# A nanobody against a helical face of a DUF7674 protein

A glutamate stood out on the helical surface of the target, a DUF7674 domain-containing protein from Chitinophagaceae. Its negative charge lay beside a patch of leucine, isoleucine and methionine, in a site that also held several basic residues.

Target sequence: MITRYEVPVLLKATIPDLQQTCMPAKASLEIYVAMNSFTDLTRHAVEDHNMNLAKRCFTLAEKLYREGDSLVKLLIENCFVYSFSLFMPKDRHEMLIVESMIPASLYNLYVKQVSASGC

Starting nanobody: QVQLVETGGGLVQAGGSLRLSCAASGNISSIGVMGWFRQAPGKQRELVAAINIYLRTDYADSVKGRFTISRDNTKGSVYLQMNSLKPEDTAVYYCAAFSIDDNYNYNLYWGRGTQVTVSS

A model of the two together, with the target as the first chain:
């Protein structure tokens, strides 16, 4: 199980672009800053057509969702996955490519969120 | 490390139907998007239809309502049902597969192509 206290270190070790993220003084708040930085990096990777970085980010997010503690799982669903609607490409062809890079467990969460918002 | 083999091309009368098949082999689990492109003599290759692993689709405007793409993820196969064929649909049709492998490399694979000829 990956705890909320391990996530900031894991993200920085796995994705070097996150090594410059400034952490808050309280250790209990580090997960929120780390998750926001990770989400922003993923959005920029998609927007900049950096498919390699985007796939790495989606793959790591799936690992965090699968193996994370209850707060880590909650943040992946409600912060990371929730952000997908904000950065999906408008071009239909590119959108198909980006969707295909999203692991099934995260894609299912996204689809449920989009369907629920239509009520 | 992905190989694509098309079948189902041929000669058909205008208004007729044809079904193209494409079988992928090799590392089929890495294939996120499959589709069909076509190239008529003297023209650029153009997208006809694409489908991803979640069965979401995209079609060229010129074929919407007439062509249907489908995909079998377990077999690694993609199909193009072409109805209401027109002489303007005459082209070499290429199967294509887009993959991102375990090293995060982006790869685009092409089949050899199959001729579709629509006579008036």
């Amino acid at each position: 199980m990956i705890t909320r206290y391990e996530v900031p270190v894991l993200l920085k070790a796995t994705i070097p672009d996150l090594q410059q993220t400034c952490m808050p003084a309280k250790a209990s708040l580090e997960i929120y800053v780390a998750m926001n930085s990770f989400t922003d990096l993923t959005r920029h990777a998609v927007e900049d057509h950096n498919m390699n970085l985007a796939k790495r980010c989606f793959t790591l997010a799936e690992k965090l969702y699968r193996e994370g503690d209850s707060l880590v799982k909650l943040l992946i669903e409600n912060c990371f996955v929730y952000s997908f609607s904000l950065f999906m490409p408008k071009d239909r062809h590119e959108m198909l490519i980006v969707e295909s890079m999203i692991p099934a467990s995260l894609y299912n969460l996204y689809v449920k969120q989009v369907s629920a918002s239509g009520c | 490390q992905v190989q694509l083999v098309e079948t189902g091309g041929g000669l058909v009368q205008a208004g007729g139907s044809l079904r193209l098949s494409c079988a992928a082999s090799g590392n089929i689990s890495s294939i996120g998007v499959m589709g069909w492109f076509r190239q008529a003599p003297g023209k650029q290759r153009e997208l006809v239809a694409a489908i991803n692993i979640y069965l979401r689709t995209d079609y060229a405007d010129s074929v919407k309502g007439r062509f249907t793409i489908s995909r079998d993820n377990t077999k690694g196969s993609v199909y193009l049902q072409m109805n209401s064929l027109k002489p303007e649909d005459t082209a070499v049709y290429y199967c294509a597969a887009f993959s991102i492998d375990d090293n995060y490399n982006y790869n685009l694979y092409w089949g050899r192509g199959t001729q579709v000829t629509v006579s008036s």

Every structure and every effect on binding described here came from computation, not experiment. Residues are numbered sequentially along each chain, not by an antibody scheme. Each candidate made one or two swaps in the best design so far, and swaps were carried forward only where stated.

## Threonine in place of Gly32

Gly32, in the binder's CDR1, only grazed target Ser100. Threonine was predicted to be neutral and was not kept. It rested against Ser100, and both it and binder Ile53 gained backbone hydrogen bonds to that serine, but these contacts brought no evident advantage.

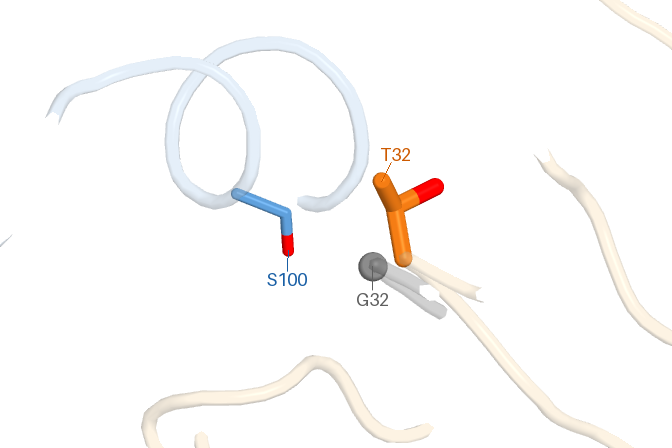
Threonine in place of Gly32 beside target Ser100, with the old residue gray, the new one orange and the target blue. In every panel, a dashed line is a polar contact in that particular model; the text counts only contacts that most of the models share.

## Tyrosines in place of Thr57 and Phe98

Thr57 in CDR2 made a backbone hydrogen bond to target Arg92, while Phe98 in CDR3 lay against target Ile97. Together, the two tyrosines were predicted to stabilize the complex greatly, and both were carried forward.

Tyr57 kept the backbone bond. Tyr98 still covered Ile97 and added a hydrogen bond to target His93, which also gained a contact with the binder's framework residue Leu47. The hydroxyl of Tyr98 offered a plausible explanation, although neither swap was tested alone.

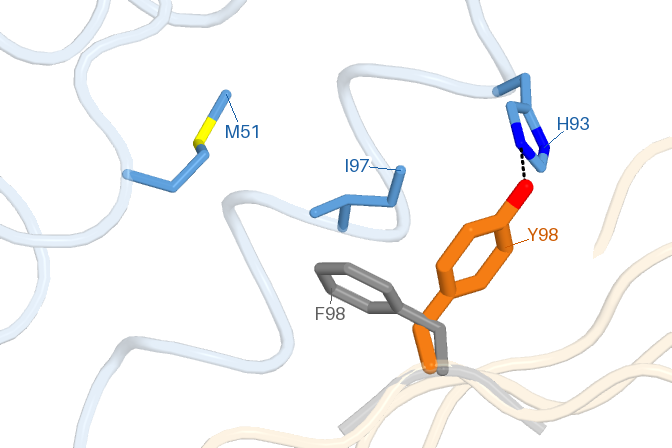
Tyrosine in place of Phe98, with target Met51, His93 and Ile97.

## Tryptophan in place of Tyr104

In CDR3, Tyr104 lay against target Lys55, Arg56 and Thr59 and made a backbone hydrogen bond to target Asn52. Predicted binding was weaker with tryptophan. All those contacts survived except the one with Thr59, suggesting that the broader ring fitted this helix less well.

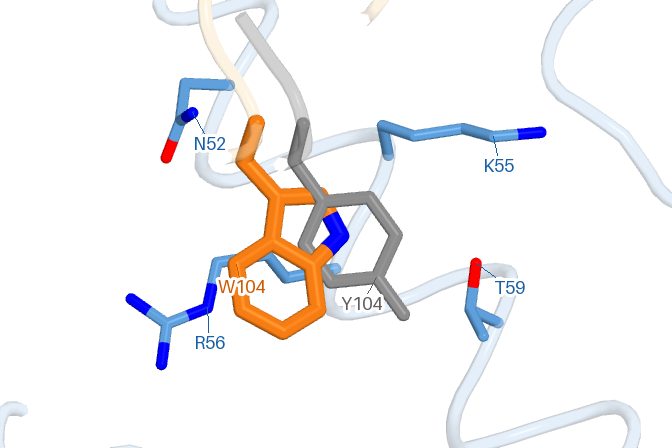
Tryptophan in place of Tyr104, with target Asn52, Lys55, Arg56 and Thr59.

## Tryptophan in place of Arg56

The binder's Arg56, in CDR2, formed a salt bridge with the site's glutamate, Glu99, despite lying near the positive charge of target Arg92. Tryptophan was predicted to be severely damaging, and no reliable binding pose emerged. The salt bridge probably outweighed any repulsion, though the indole's bulk may also have interfered.

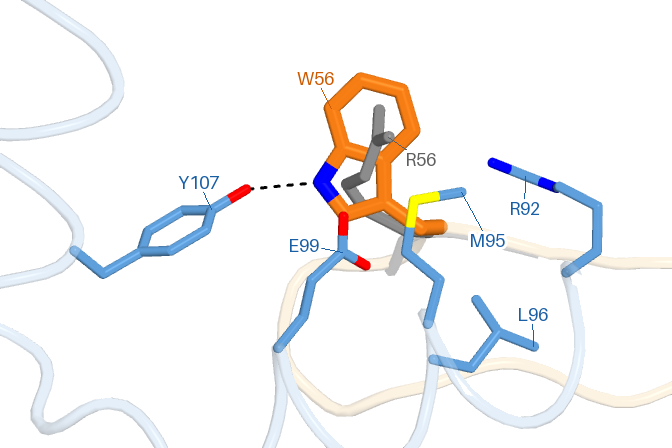
Tryptophan in place of binder Arg56, with target Arg92, Leu96 and Glu99.

## Arginine in place of Tyr54

Tyr54 in CDR2 nestled against target Glu99, Ala104 and Tyr107 and hydrogen-bonded to the target backbone at Ile102 and Ala104. Arginine was predicted to diminish binding sharply. The nanobody could not be placed with confidence, perhaps because a flexible, charged chain could not mimic a rigid ring tipped with a hydroxyl.

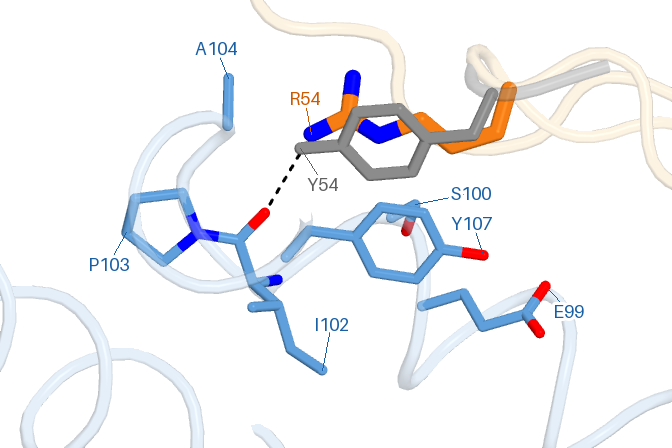
Arginine in place of Tyr54, with target Glu99, Ile102, Ala104 and Tyr107.

## Leucine in place of Val33

Val33 in CDR1 sat on the target's hydrophobic pair, Leu96 and Ile97. Leucine was predicted to destabilize the complex substantially. It touched the same two residues, so the contacts did not explain the loss. The space may have suited only a shorter side chain.

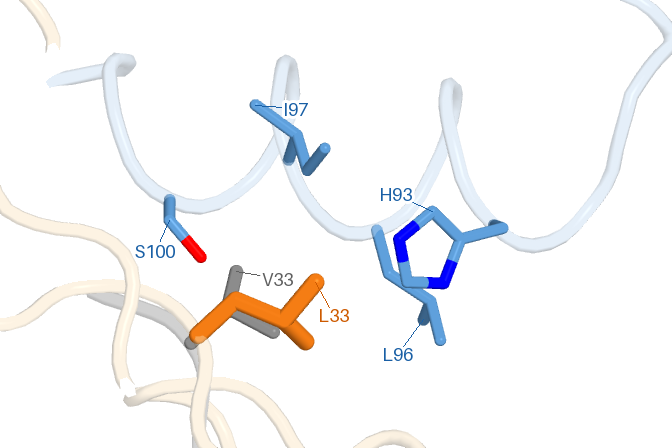
Leucine in place of Val33, with target His93, Leu96, Ile97 and Ser100.

## Arginine in place of Val33, glutamate in place of Ile51

This candidate altered the same valine along with CDR2's Ile51, which scarcely reached target Leu96. The pair was predicted to be strongly deleterious and gave no dependable pose. Burying charge beside a hydrophobic patch was a likely cost, but the two effects could not be separated.

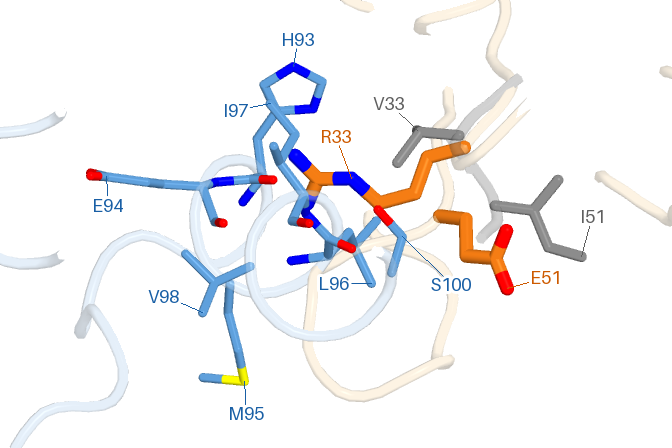
Arginine and glutamate in place of Val33 and Ile51, overlaid on the earlier pose near target Leu96 and Ile97.

## Aspartate in place of Asn105

Asn105 in CDR3 made only glancing contact with target Asn52. Aspartate was predicted to be beneficial and joined the best design so far. Its contact remained just as marginal, leaving the gain without a direct explanation. Longer-range attraction to target Lys55 and Arg56 was one possibility.

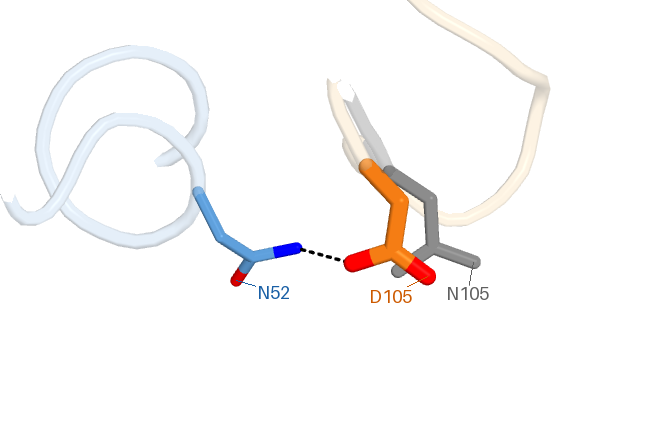
Aspartate in place of Asn105, with target Asn52.

## Asparagine in place of Tyr54

The binder's Tyr54 combined ring packing with hydrogen bonds to the target backbone. With asparagine there, predicted binding was far weaker and the pose uncertain. An amide can form hydrogen bonds, but this one was probably too short to reach the same partners or fill the ring's space.

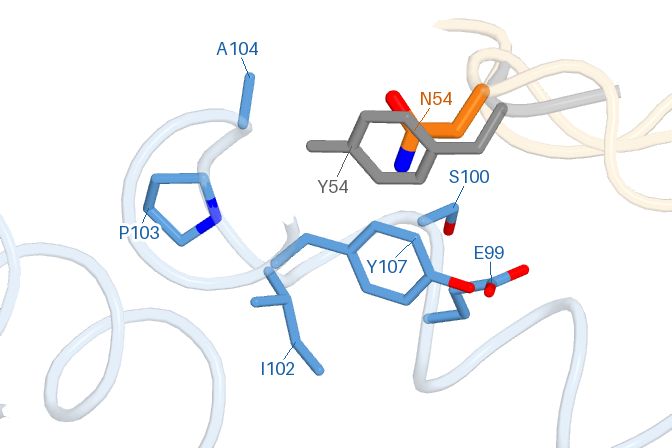
Asparagine in place of Tyr54, with target Glu99, Ile102, Ala104 and Tyr107.

## Leucine in place of Tyr106

Tyr106 in CDR3 touched target Met51, Ile97 and Met101. Leucine was predicted to boost binding, and the swap was retained. Only the Ile97 contact remained, so touching more residues had not meant a better fit. A smaller aliphatic side chain may have let the loop settle, and in the resulting design binder Asp105 hydrogen-bonded to target Asn52.

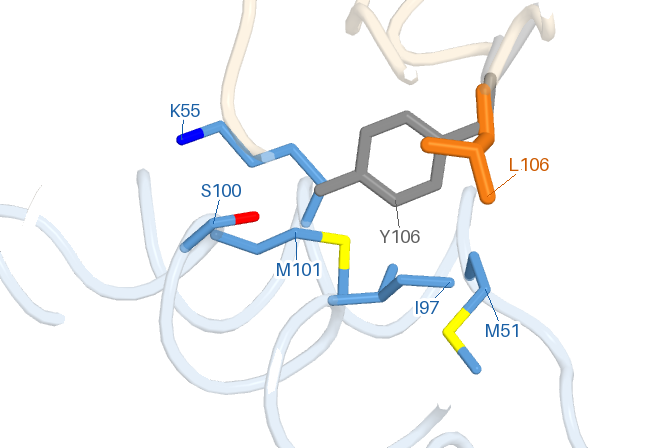
Leucine in place of Tyr106, with target Met51, Ile97 and Met101.

## Phenylalanine in place of Tyr104, leucine in place of Asp105

Both original CDR3 residues hydrogen-bonded to target Asn52, and Tyr104 also leaned on target Lys55, Arg56 and Thr59. The double swap was predicted to destabilize the complex. Phe104 lost only the Thr59 contact, while Leu105 touched Asn52 without a hydrogen bond. Removing either polar group could have been responsible.

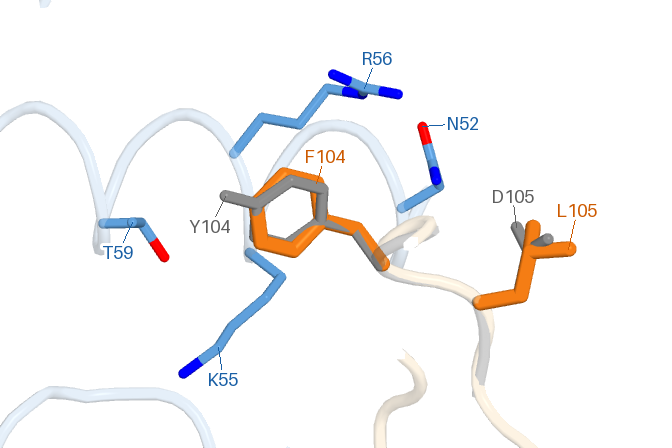
Phenylalanine and leucine in place of Tyr104 and Asp105, with target Asn52, Lys55, Arg56 and Thr59.

## Arginine in place of Tyr54, proline in place of Asp58

Within CDR2, Tyr54 engaged the target around Ala104, and Asp58 rested on target Arg92. This combination was predicted to be highly damaging, with no credible pose. Proline may have strained the backbone, but the arginine swap had already produced a large loss alone.

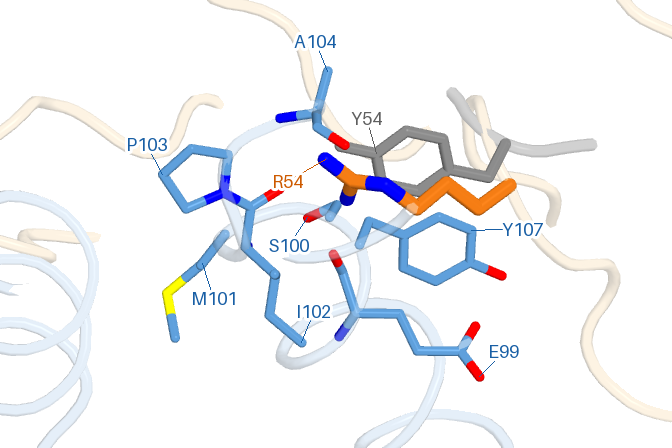
Arginine in place of Tyr54, overlaid on the earlier pose near target Glu99, Ala104 and Tyr107.

## Alanine in place of Gly32, leucine in place of Tyr54

Binder Gly32 skimmed target Ser100, while Tyr54 bonded to the backbone of target Ile102 and Ala104. The swaps were predicted to diminish binding greatly, and the complex had no well-defined arrangement. Leucine's lack of a ring and hydroxyl was a likely cause, although alanine's share was unknown.

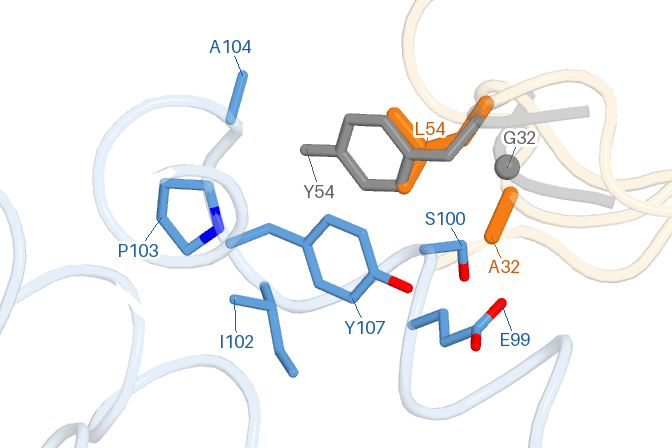
Alanine and leucine in place of Gly32 and Tyr54, with target Ser100, Ile102, Ala104 and Tyr107.

## Glutamine in place of Tyr54, leucine in place of Tyr104

These binder tyrosines met separate regions, Tyr54 near target Tyr107 and Tyr104 near target Lys55. Predicted binding was much weaker without them, and no trustworthy pose was found. Losing aromatic packing in both loops probably mattered, in proportions this candidate could not reveal.

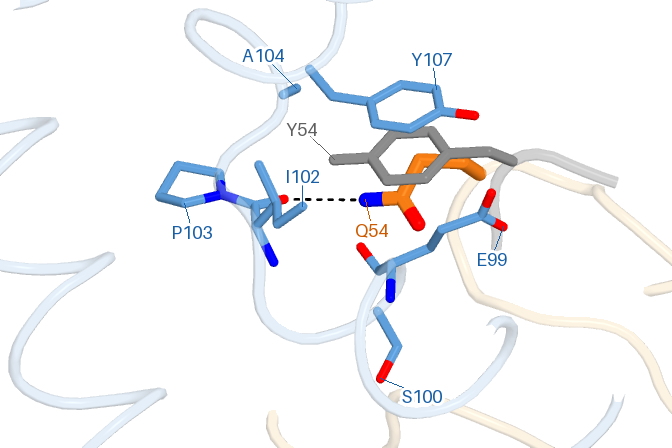
Glutamine in place of Tyr54, with target Glu99, Ile102, Ala104 and Tyr107.

## Glutamate in place of Tyr57

Binder Tyr57 held target Arg92 through a backbone hydrogen bond. Glutamate was predicted to be tolerated without clear gain, so tyrosine stayed. The bond persisted, and binder Arg56 gained contact with target Leu96. Threonine, tyrosine and glutamate had all supported this bond, suggesting that the side chain mattered little.

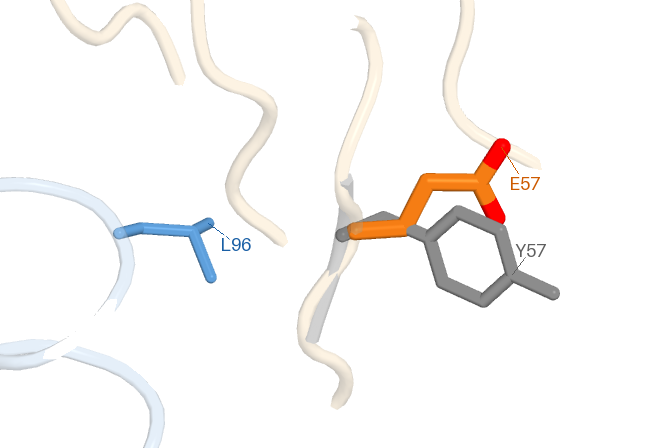
Glutamate in place of Tyr57, with target Leu96.

## Phenylalanine in place of Leu106

Leu106 in CDR3 sat against target Ile97. Phenylalanine was predicted to be deleterious. Like the earlier tyrosine, it also reached target Met51 and Met101, but binder Asp105 lost its hydrogen bond to target Asn52. Both rings may have gained packing at the expense of the neighboring residue's position.

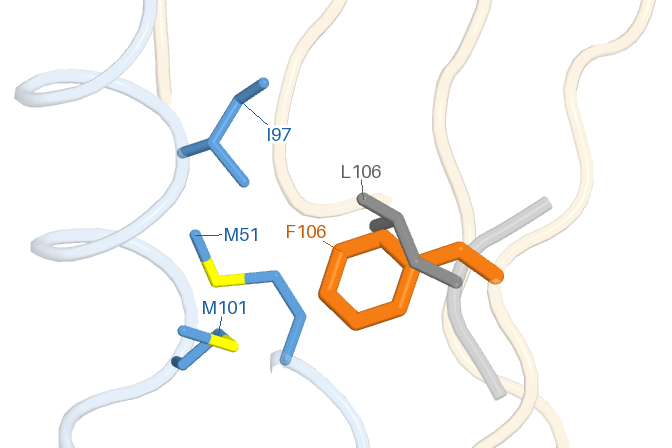
Phenylalanine in place of Leu106, with target Met51, Ile97 and Met101.

## Asparagine in place of Tyr54, with Leu106 present

Binder Tyr54 still touched target Glu99, Ala104 and Tyr107 when this swap recurred. Asparagine was again predicted to destabilize the complex severely, leaving its pose unresolved. The revised CDR3 apparently could not compensate for the missing tyrosine.

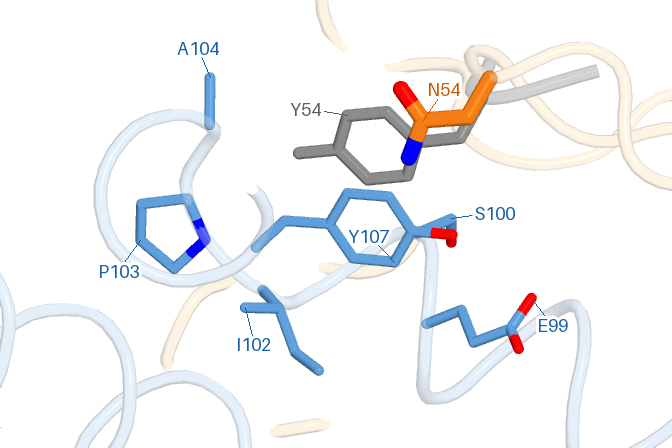
Asparagine in place of Tyr54, overlaid on the earlier pose near target Glu99, Ala104 and Tyr107.

## Methionine in place of Asn52

The binder's Asn52, in CDR2, lay against target Leu96 and hydrogen-bonded both to that residue's backbone and to target Glu99. Methionine was predicted to be very damaging, and no convincing pose remained. Its longer, nonpolar chain could not donate hydrogen bonds, which probably left those target groups unsatisfied.

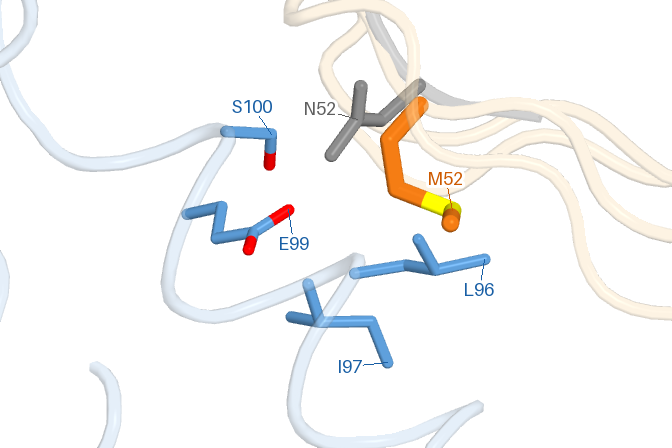
Methionine in place of binder Asn52, overlaid on the earlier pose near target Leu96 and Glu99.

## What the predictions favored

The best design overall had tyrosines in place of Thr57 and Phe98, aspartate in place of Asn105 and leucine in place of Tyr106. Its modelled interface was confident, and its predicted binding was far stronger than that of the starting nanobody.

Final sequence: QVQLVETGGGLVQAGGSLRLSCAASGNISSIGVMGWFRQAPGKQRELVAAINIYLRYDYADSVKGRFTISRDNTKGSVYLQMNSLKPEDTAVYYCAAYSIDDNYDLNLYWGRGTQVTVSS

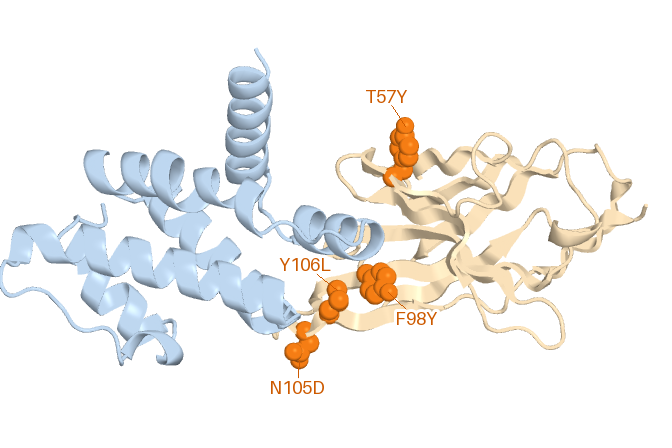
The final complex, with the target pale blue, the binder pale orange and the changed side chains as orange spheres.

The predictions favored a CDR2 built around target Glu99, with a short amide at binder position 52, a positive charge at 56 and a tyrosine at 54 reaching the target backbone. Over target Leu96 and Ile97, they preferred compact valine at binder position 33. Ile97 was also well served by leucine at 106 and probably by tyrosine at 98, which could bond to target His93. Beside target Asn52 and its basic neighbors, the preferred binder residues were tyrosine at 104 and aspartate at 105.

Binder position 57 accepted varied side chains, and 32 accepted threonine. The swaps to avoid were those that removed Tyr54, gave up the polar partners of target Glu99, enlarged Val33 or Tyr104, or put an aromatic ring at 106. On this surface, predicted binding appeared to depend more on fit and well-placed polar groups than on additional contacts.